# Designing a minibinder against a Strongyloidea UPF0160 protein

The site on this UPF0160 protein from Strongyloidea, assigned by orthology to a C. elegans protein, posed a problem of mixed chemistry. Its helices presented aliphatic and aromatic side chains bordered by charged ones, so a binder had to cover a greasy surface while accommodating a polar rim. Every structure and binding outcome described here was computed, not measured.

Target sequence: MVGVIGTHNGKFHCDEVLACYMLKRLNQFRDYSVVRTRDPATLDTCDIVVDVGAVYDHSKKRYDHHQKEFNETMQTLSILDFNTKLSSAGLVYAHYGRQLVAEVLLEMVGILYRKLYETFVEAVDAIDNGIPAYDGIPRYHVSGGLSGRVGHLNPHWNEVNPNPDERFQQAMELAGGLLFSHKNH

Starting design, 69 residues: PSAAEKARIIQQIDDTFDDGKRISARVGVVLAEYAASGAEELARELKRLQAMLVADFMRVMDLLEELRQ

In silico complex, binder last:
């Protein structure tokens, strides 16, 4: 019996896409299916729940950040020295990021775990929570020439549509297709 | 991979990290402007930047897998 990752059934954002991507890239969760629902009874049956359900509890694999009392950061979890409020992507990365890197390149985990959060995941968390990553001092101004494959996803994929489950699956496939070439053995 | 292939993959990883640093710096500026104004244009730019960061994260993961023998 394969496990189930539950997430919300509304508009989707890049943070839940990244969260599901990271989980499904892990060997232990690779074959998990994704269910999009807000029904609490259905969510209670899921093995992992991200970005819905108003609970953060790693022992139950529940990773929501929307509840009012939620203020966790990498620093409050005593994992890394960053104070950006975690989103579901950040929560998944906090708990599984070392394993994610280790399954690919074990000897580099110590360096890459921090570097990936600092470079990519912290900004994703900040955008999703609407909290500036740094106050009052811009680090860089980047103009033109930047081409992100997920950044060329039609902005409409995050709009309300009549079939949001299909749109979520399309976003996952587009992100994967842009970064993963099919390798035939 | 060969030593030459590894060097090429490492360069692509470095380039992707450099791209991520530029995007993250832009995020900081746009988030501050968005916090002050709530402008819809800035929210749309933040969502575009977020998508670019996700793509770069996924690209680094793929390149790391190619680097592994």
């Amino acid at each position: 019996m394969v496990g189930v990752i539950g997430t919300h059934n509304g508009k989707f954002h890049c943070d839940e896409v990244l969260a599901c991507y990271m989980l499904k890239r892990l060997n232990q969760f690779r074959d998990y299916s994704v269910v999009r629902t807000r029904d609490p009874a259905t969510l209670d049956t899921c093995d992992i729940v991200v970005d819905v359900g108003a609970v953060y509890d790693h022992s139950k694999k529940r990773y929501d950040h929307h509840q009012k009392e939620f203020n966790e950061t990498m620093q409050t979890l005593s994992i890394l020295d960053f104070n950006t409020k975690l989103s579901s992507a950040g929560l998944v990365y906090a708990h599984y990021g070392r394993q994610l890197v280790a399954e690919v390149l074990l000897e580099m985990v110590g360096i890459l775990y921090r570097k990936l959060y600092e470079t990519f995941v912290e900004a994703v968390d900040a955008i999703d929570n609407g909290i500036p990553a740094y106050d009052g001092i811009p680090r860089y101004h980047v103009s033109g020439g930047l081409s992100g494959r997920v950044g060329h996803l039609n902005p409409h994929w995050n709009e309300v549509n009549p079939n949001p489950d299909e749109r979520f699956q399309q976003a996952m496939e587009l992100a994967g297709g842009l970064l993963f070439s099919h390798k035939n053995h | 991979p060969s030593a030459a292939e590894k060097a090429r993959i490492i360069q692509q990883i470095d380039d992707t990290f450099d791209d991520g640093k530029r995007i993250s710096a832009r995020v900081g500026v746009v988030l501050a402007e968005y916090a002050a104004s709530g402008a819809e244009e800035l929210a749309r730019e933040l969502k575009r930047l977020q998508a670019m960061l996700v793509a770069d994260f996924m690209r680094v993961m793929d390149l790391l897998e190619e680097l592994r023998q």

The binder began with two helices against the target. From helix 1, F17 lay on target L112, K115, L116, T119 and F120. From helix 2, F57 sat among target L18, Y21, M22, Y93, L100, L116, F120 and V121, while D62 and E65 formed salt bridges with target R25. Each candidate was built from, and compared with, the current lead, initially this design. All mutations were in the binder.

## 1. L31I/D56F/M61D/L64V

L31I/D56F/M61D/L64V was predicted to bind far more weakly, and no reliable complex emerged. In the lead, L31 had rested on target A126 and G130, D56 on F120, and L64 on V104 and L112. Binder M61 had covered target L100 and R25, also hydrogen-bonding to R25 through its backbone. A short, charged aspartate probably suited that partly greasy spot poorly, although any of these mutations could have contributed.

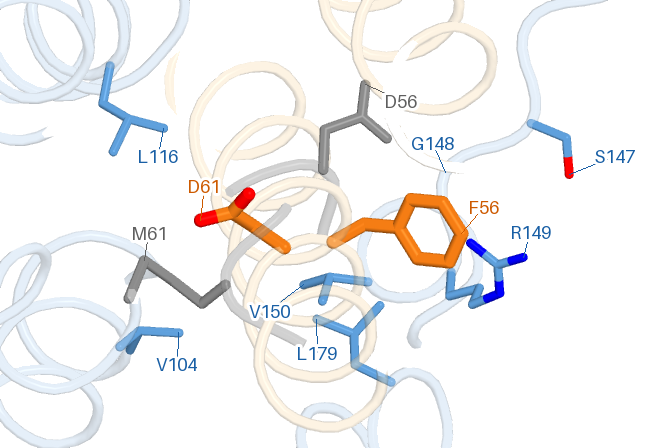
M61D and D56F are overlaid on the earlier pose near target V104, L116 and R149, with old side chains gray, new ones orange and target residues blue. Here and below, any dashes link polar atoms that lie close in one sampled model; only those that persist from model to model count as bonds in the text.

## 2. F17W/M61Q

With F17W/M61Q, computed binding went down sharply and the binder's placement became uncertain. Tryptophan may have been too large for the phenylalanine's place between target L112 and F120, while glutamine put a polar amide where methionine had met target L100. The two effects could not be separated.

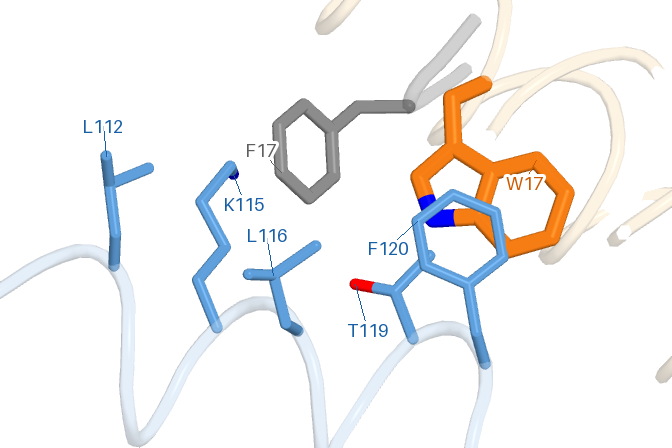
F17W is superimposed on the earlier pose among target L112, K115, L116, T119 and F120.

## 3. K21S

K21S alone was expected to be a much weaker binder. The helix 1 lysine had only grazed target T119, and the serine variant had no dependable pose. So faint a contact did not explain so large a loss.

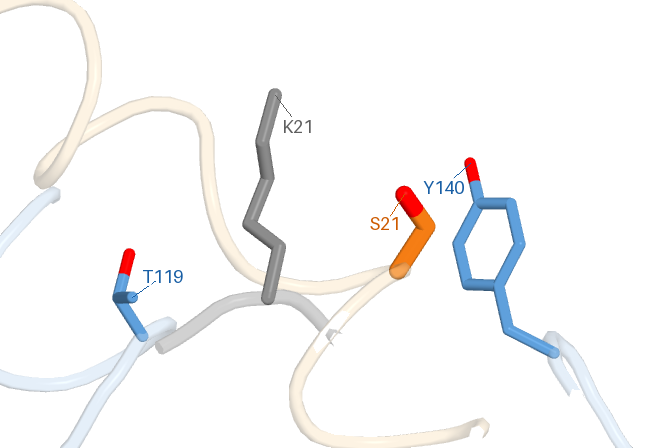
K21S is placed on the earlier pose beside target T119 and Y140.

## 4. R22V/R26M/V29Y/M61S

R22V/R26M/V29Y/M61S was far inferior by the score and could not be positioned with confidence. On helix 1, R22 had merely brushed target L146, and R26 and V29 had no lasting partners. Serine at binder position 61 gave up the long side chain that had reached target L100, a plausible cause, though never tested alone.

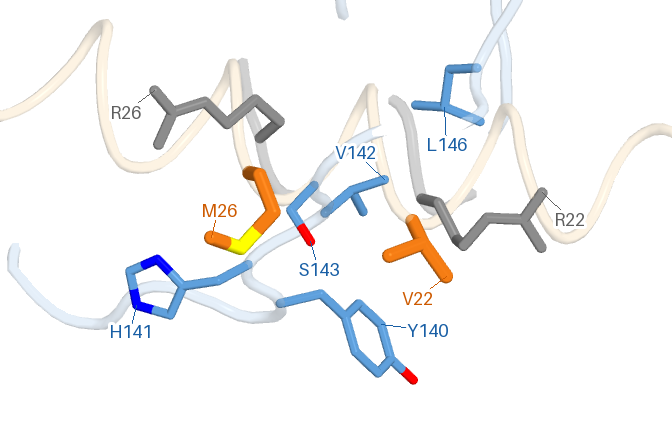
R22V and R26M are overlaid on the earlier pose near target Y140, H141 and L146.

## 5. F17I/V54W

Computed binding fell steeply for F17I/V54W, leaving no trustworthy model of the complex. Isoleucine removed the flat ring that had spread across target L116 and F120. On helix 2, tryptophan demanded much more room than valine had occupied against target C14 and L18. Both stayed hydrophobic, suggesting that shape mattered at one or both positions.

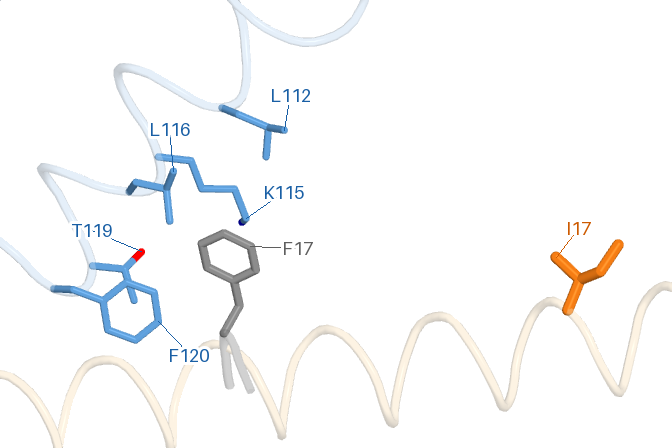
F17I is shown on the earlier pose against target L112, K115, L116, T119 and F120.

## 6. K6R

K6R was predicted to bind more tightly and became the current lead. Neither lysine nor arginine at this early helix 1 position made a persistent target contact. The pose shifted, but the contacts offered no explanation for the gain.

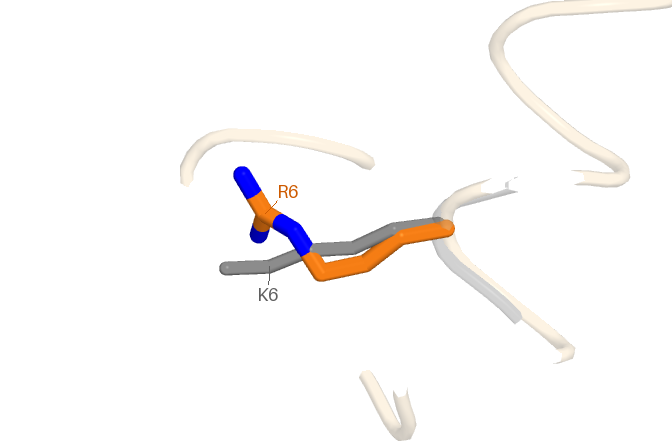
K6R is shown with the old binder superimposed on the new pose and no target residue near enough to draw.

## 7. Y34N/E40K/R59E/E65H

Y34N/E40K/R59E/E65H was expected to be a far weaker binder, with no credible pose. In the lead, Y34 had lain on target loop residues I131 and P132, which a small, polar asparagine would probably cover less well. Binder E65 by now only skimmed target R25 and V104. E40 and R59 had no regular target contacts, although reversing their charges might have disturbed the binder itself.

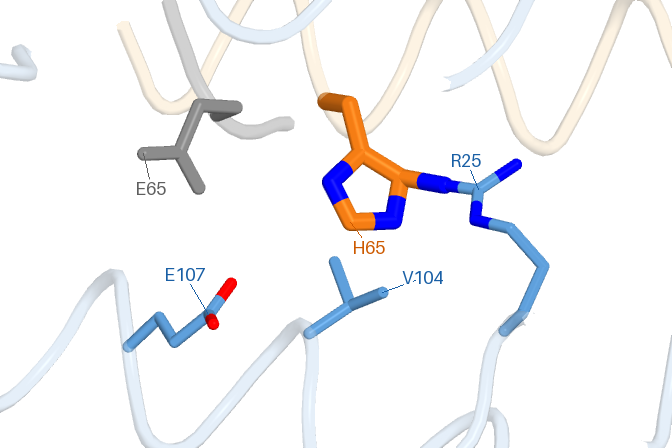
E65H is shown near target R25, V104 and E107.

## 8. E65R

E65R by itself sent computed binding far down. In place of glutamate's light touch on target R25 and V104, arginine brought positive charge close to target R25 and R30, making repulsion a likely cause. The binder moved, and its M61 lost both the packing and the backbone hydrogen bond with target R25. A new hydrogen bond from binder R68 to the backbone of target E103 evidently did not compensate.

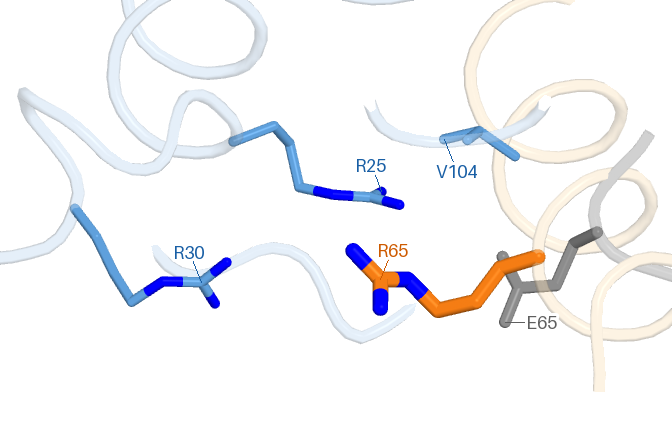
E65R is drawn with target R25, R30 and V104.

## 9. A7P/R48S

A7P/R48S was superior by the score, and both mutations joined K6R in the current lead. Position 7 stayed clear of the target as either residue. On helix 2, R48 had lacked a stable partner, whereas serine lightly touched target P164 and D165. The pose shifted and binder M52 gained packing against target R167. That contact may have helped, but neither mutation could be credited individually.

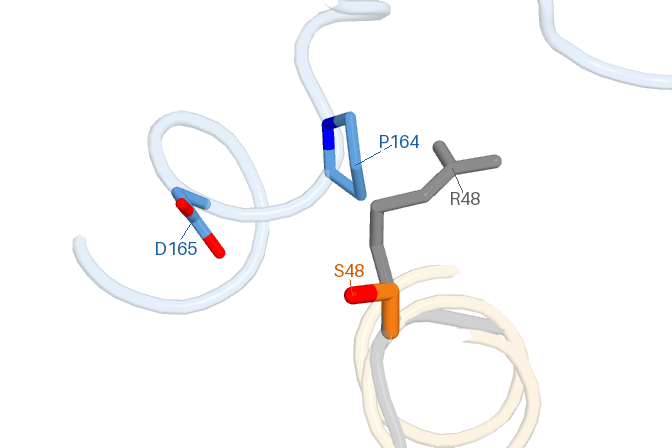
R48S appears beside target P164 and D165, with the old binder superimposed on the new pose.

## 10. K21S

On this background, K21S was again predicted to bind much more weakly. The lysine had sat near the like charge of target K115, so removing it might have seemed helpful. Serine just reached target T119, and the binder shifted: its K47 gained target I131, but its D19 lost a salt bridge to target R167 and its M52 lost packing there. Both K21S results pointed to an indirect role for the lysine, perhaps in supporting the binder's conformation.

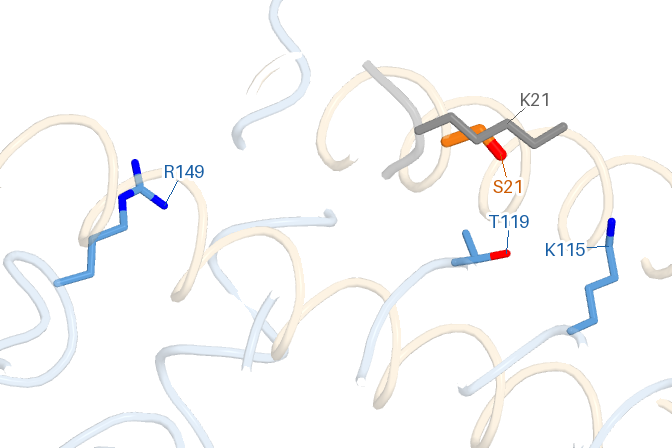
K21S is shown with target K115, T119 and R149.

## 11. S24T/V27M

Computed binding went down with S24T/V27M. Binder S24 had hydrogen-bonded to the backbone of target T119, whereas threonine made only glancing contact with T119 and A123. Methionine kept valine's partners, target A123 and I127. In the altered pose, binder L31 left target A126, and binder D19 and M52 left target R167. The added bulk may have displaced helix 1.

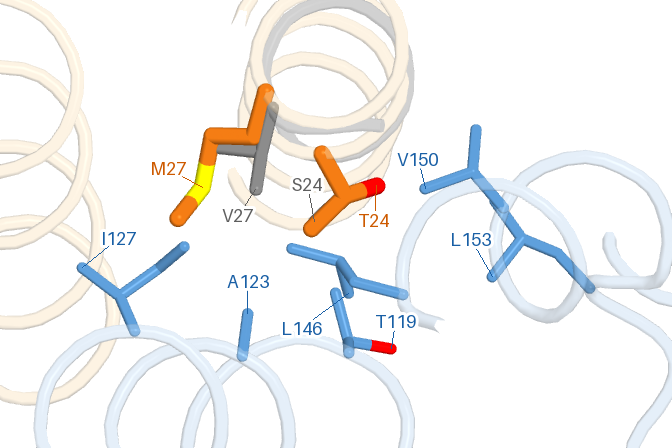
V27M and S24T are shown near target T119, A123 and I127, with the old binder overlaid on the new pose.

## 12. L53Y/D56E

L53Y/D56E was about level by the score and was not kept. Tyrosine retained leucine's contacts with target F120 and A123 but exchanged V124 for I127. Glutamate preserved aspartate's packing on target F120 and salt bridge to R167. The pose moved, costing binder D19 its salt bridge, S24 its hydrogen bond and V27 its contact with target A123. Those interactions therefore appeared dispensable in this setting.

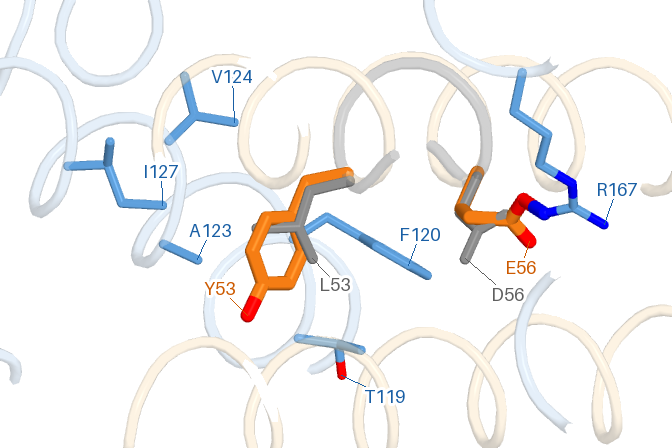
L53Y and D56E are shown with target F120, A123, V124, I127 and R167.

## 13. R22Y/S24Q/A25M/L53W

R22Y/S24Q/A25M/L53W was expected to be a much weaker binder, and its pose was unresolved. Binder R22 and A25 had not engaged the target consistently. Glutamine lengthened the residue that had bonded to target T119, and tryptophan enlarged the one lying on target F120, A123 and V124. Crowding was plausible, though the earlier tyrosine showed that position 53 could accept a ring.

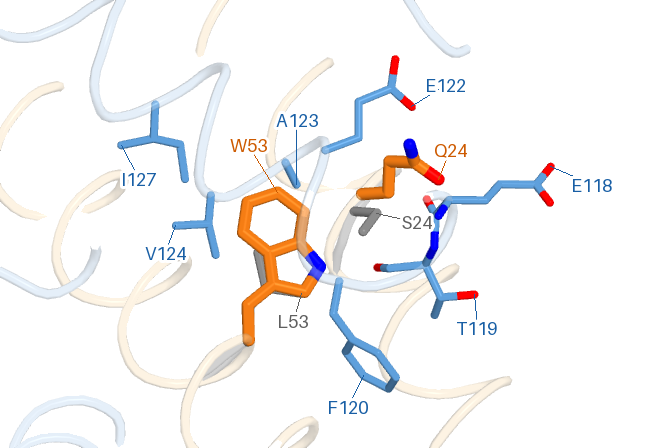
L53W and S24Q are overlaid on the earlier pose near target T119, F120, A123 and V124.

## 14. V27A/L46A/E65T/R68A

V27A/L46A/E65T/R68A was predicted to bind more tightly and became the current lead. Binder A27 kept target I127 but released A123, while A46 kept target I131 but released I127. As the pose shifted, binder L31 gained target I127 and I131, and binder A43 also reached I131. The smaller side chains may have let this end settle closer.

At the other end, T65 hydrogen-bonded to target R25, which glutamate had only skimmed. Binder A68 just brushed target V104 and L105, where arginine had packed on V104, and binder M61 and L64 also lost V104. Which mutation drove the gain remained unknown.

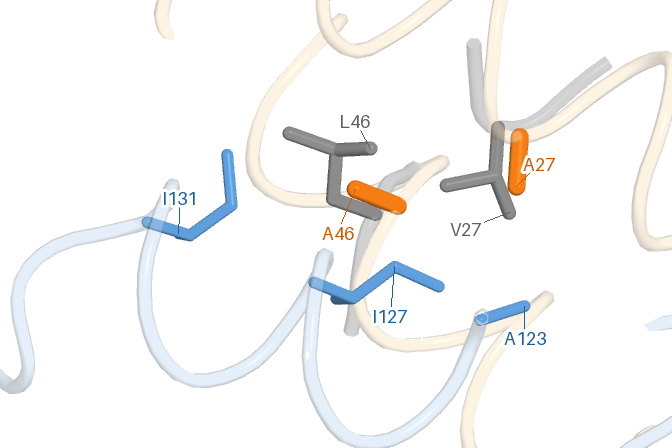
V27A and L46A are shown beside target A123, I127 and I131.

## 15. L53V/F57K

L53V/F57K was far inferior by the score, with no convincing complex. Valine shortened the side chain covering target F120, A123 and V124. Lysine replaced the ring enclosed by target L18, Y21, M22 and their hydrophobic neighbours. Burying a charge there was probably the larger penalty, although the pair was only tested together.

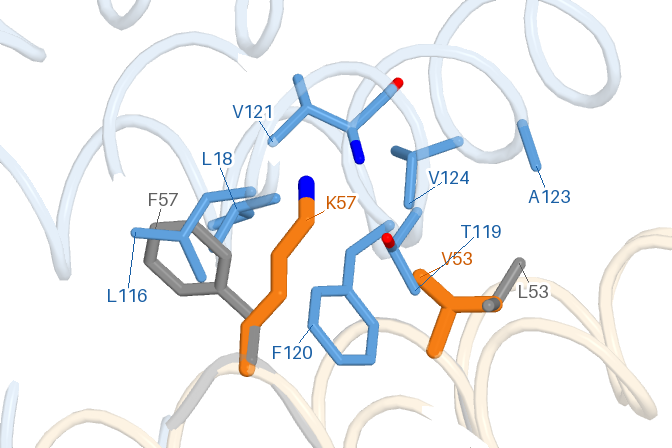
F57K and L53V are placed on the earlier pose among target L18, L116, F120, V121 and V124.

## The resulting design

Candidate 14 was the best overall, carrying K6R/A7P/V27A/L46A/R48S/E65T/R68A. It was predicted to bind far more tightly than the starting design, with a confidently modelled interface.

Final sequence: PSAAERPRIIQQIDDTFDDGKRISARAGVVLAEYAASGAEELAREAKSLQAMLVADFMRVMDLLTELAQ

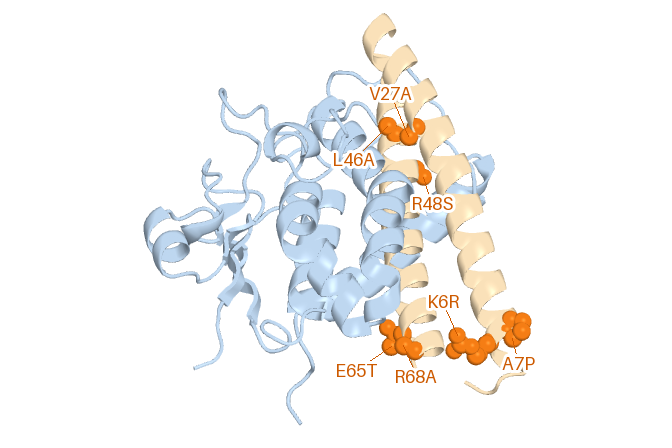
The whole final complex shows the target in pale blue, the binder in pale orange and side chains differing from the start as orange spheres.

## What this target wants from a binder

The predictions favored a hydrophobic core: binder F57 in the pocket around target L18, Y21 and F120, and F17 across target L112 to F120, supported by L53, V54, V60 and M61. Every candidate changing binder F17, V54, F57 or M61 fared much worse, though always alongside other mutations. Binder Q50 and S24 supplied hydrogen bonds to the backbone of target V124 and T119.

Near target I127, I131 and P132, the models favored binder L31 and Y34 with small residues at positions 27 and 46. Target R25 was best met by acidic or neutral polar partners, here binder D62 and T65. The clearest things to avoid were arginine at binder position 65 and serine in place of K21, each of which sharply lowered computed binding on its own. Less certainly, the predictions disfavored charged or polar replacements at binder positions 57 and 61, and added bulk at 24 and 54.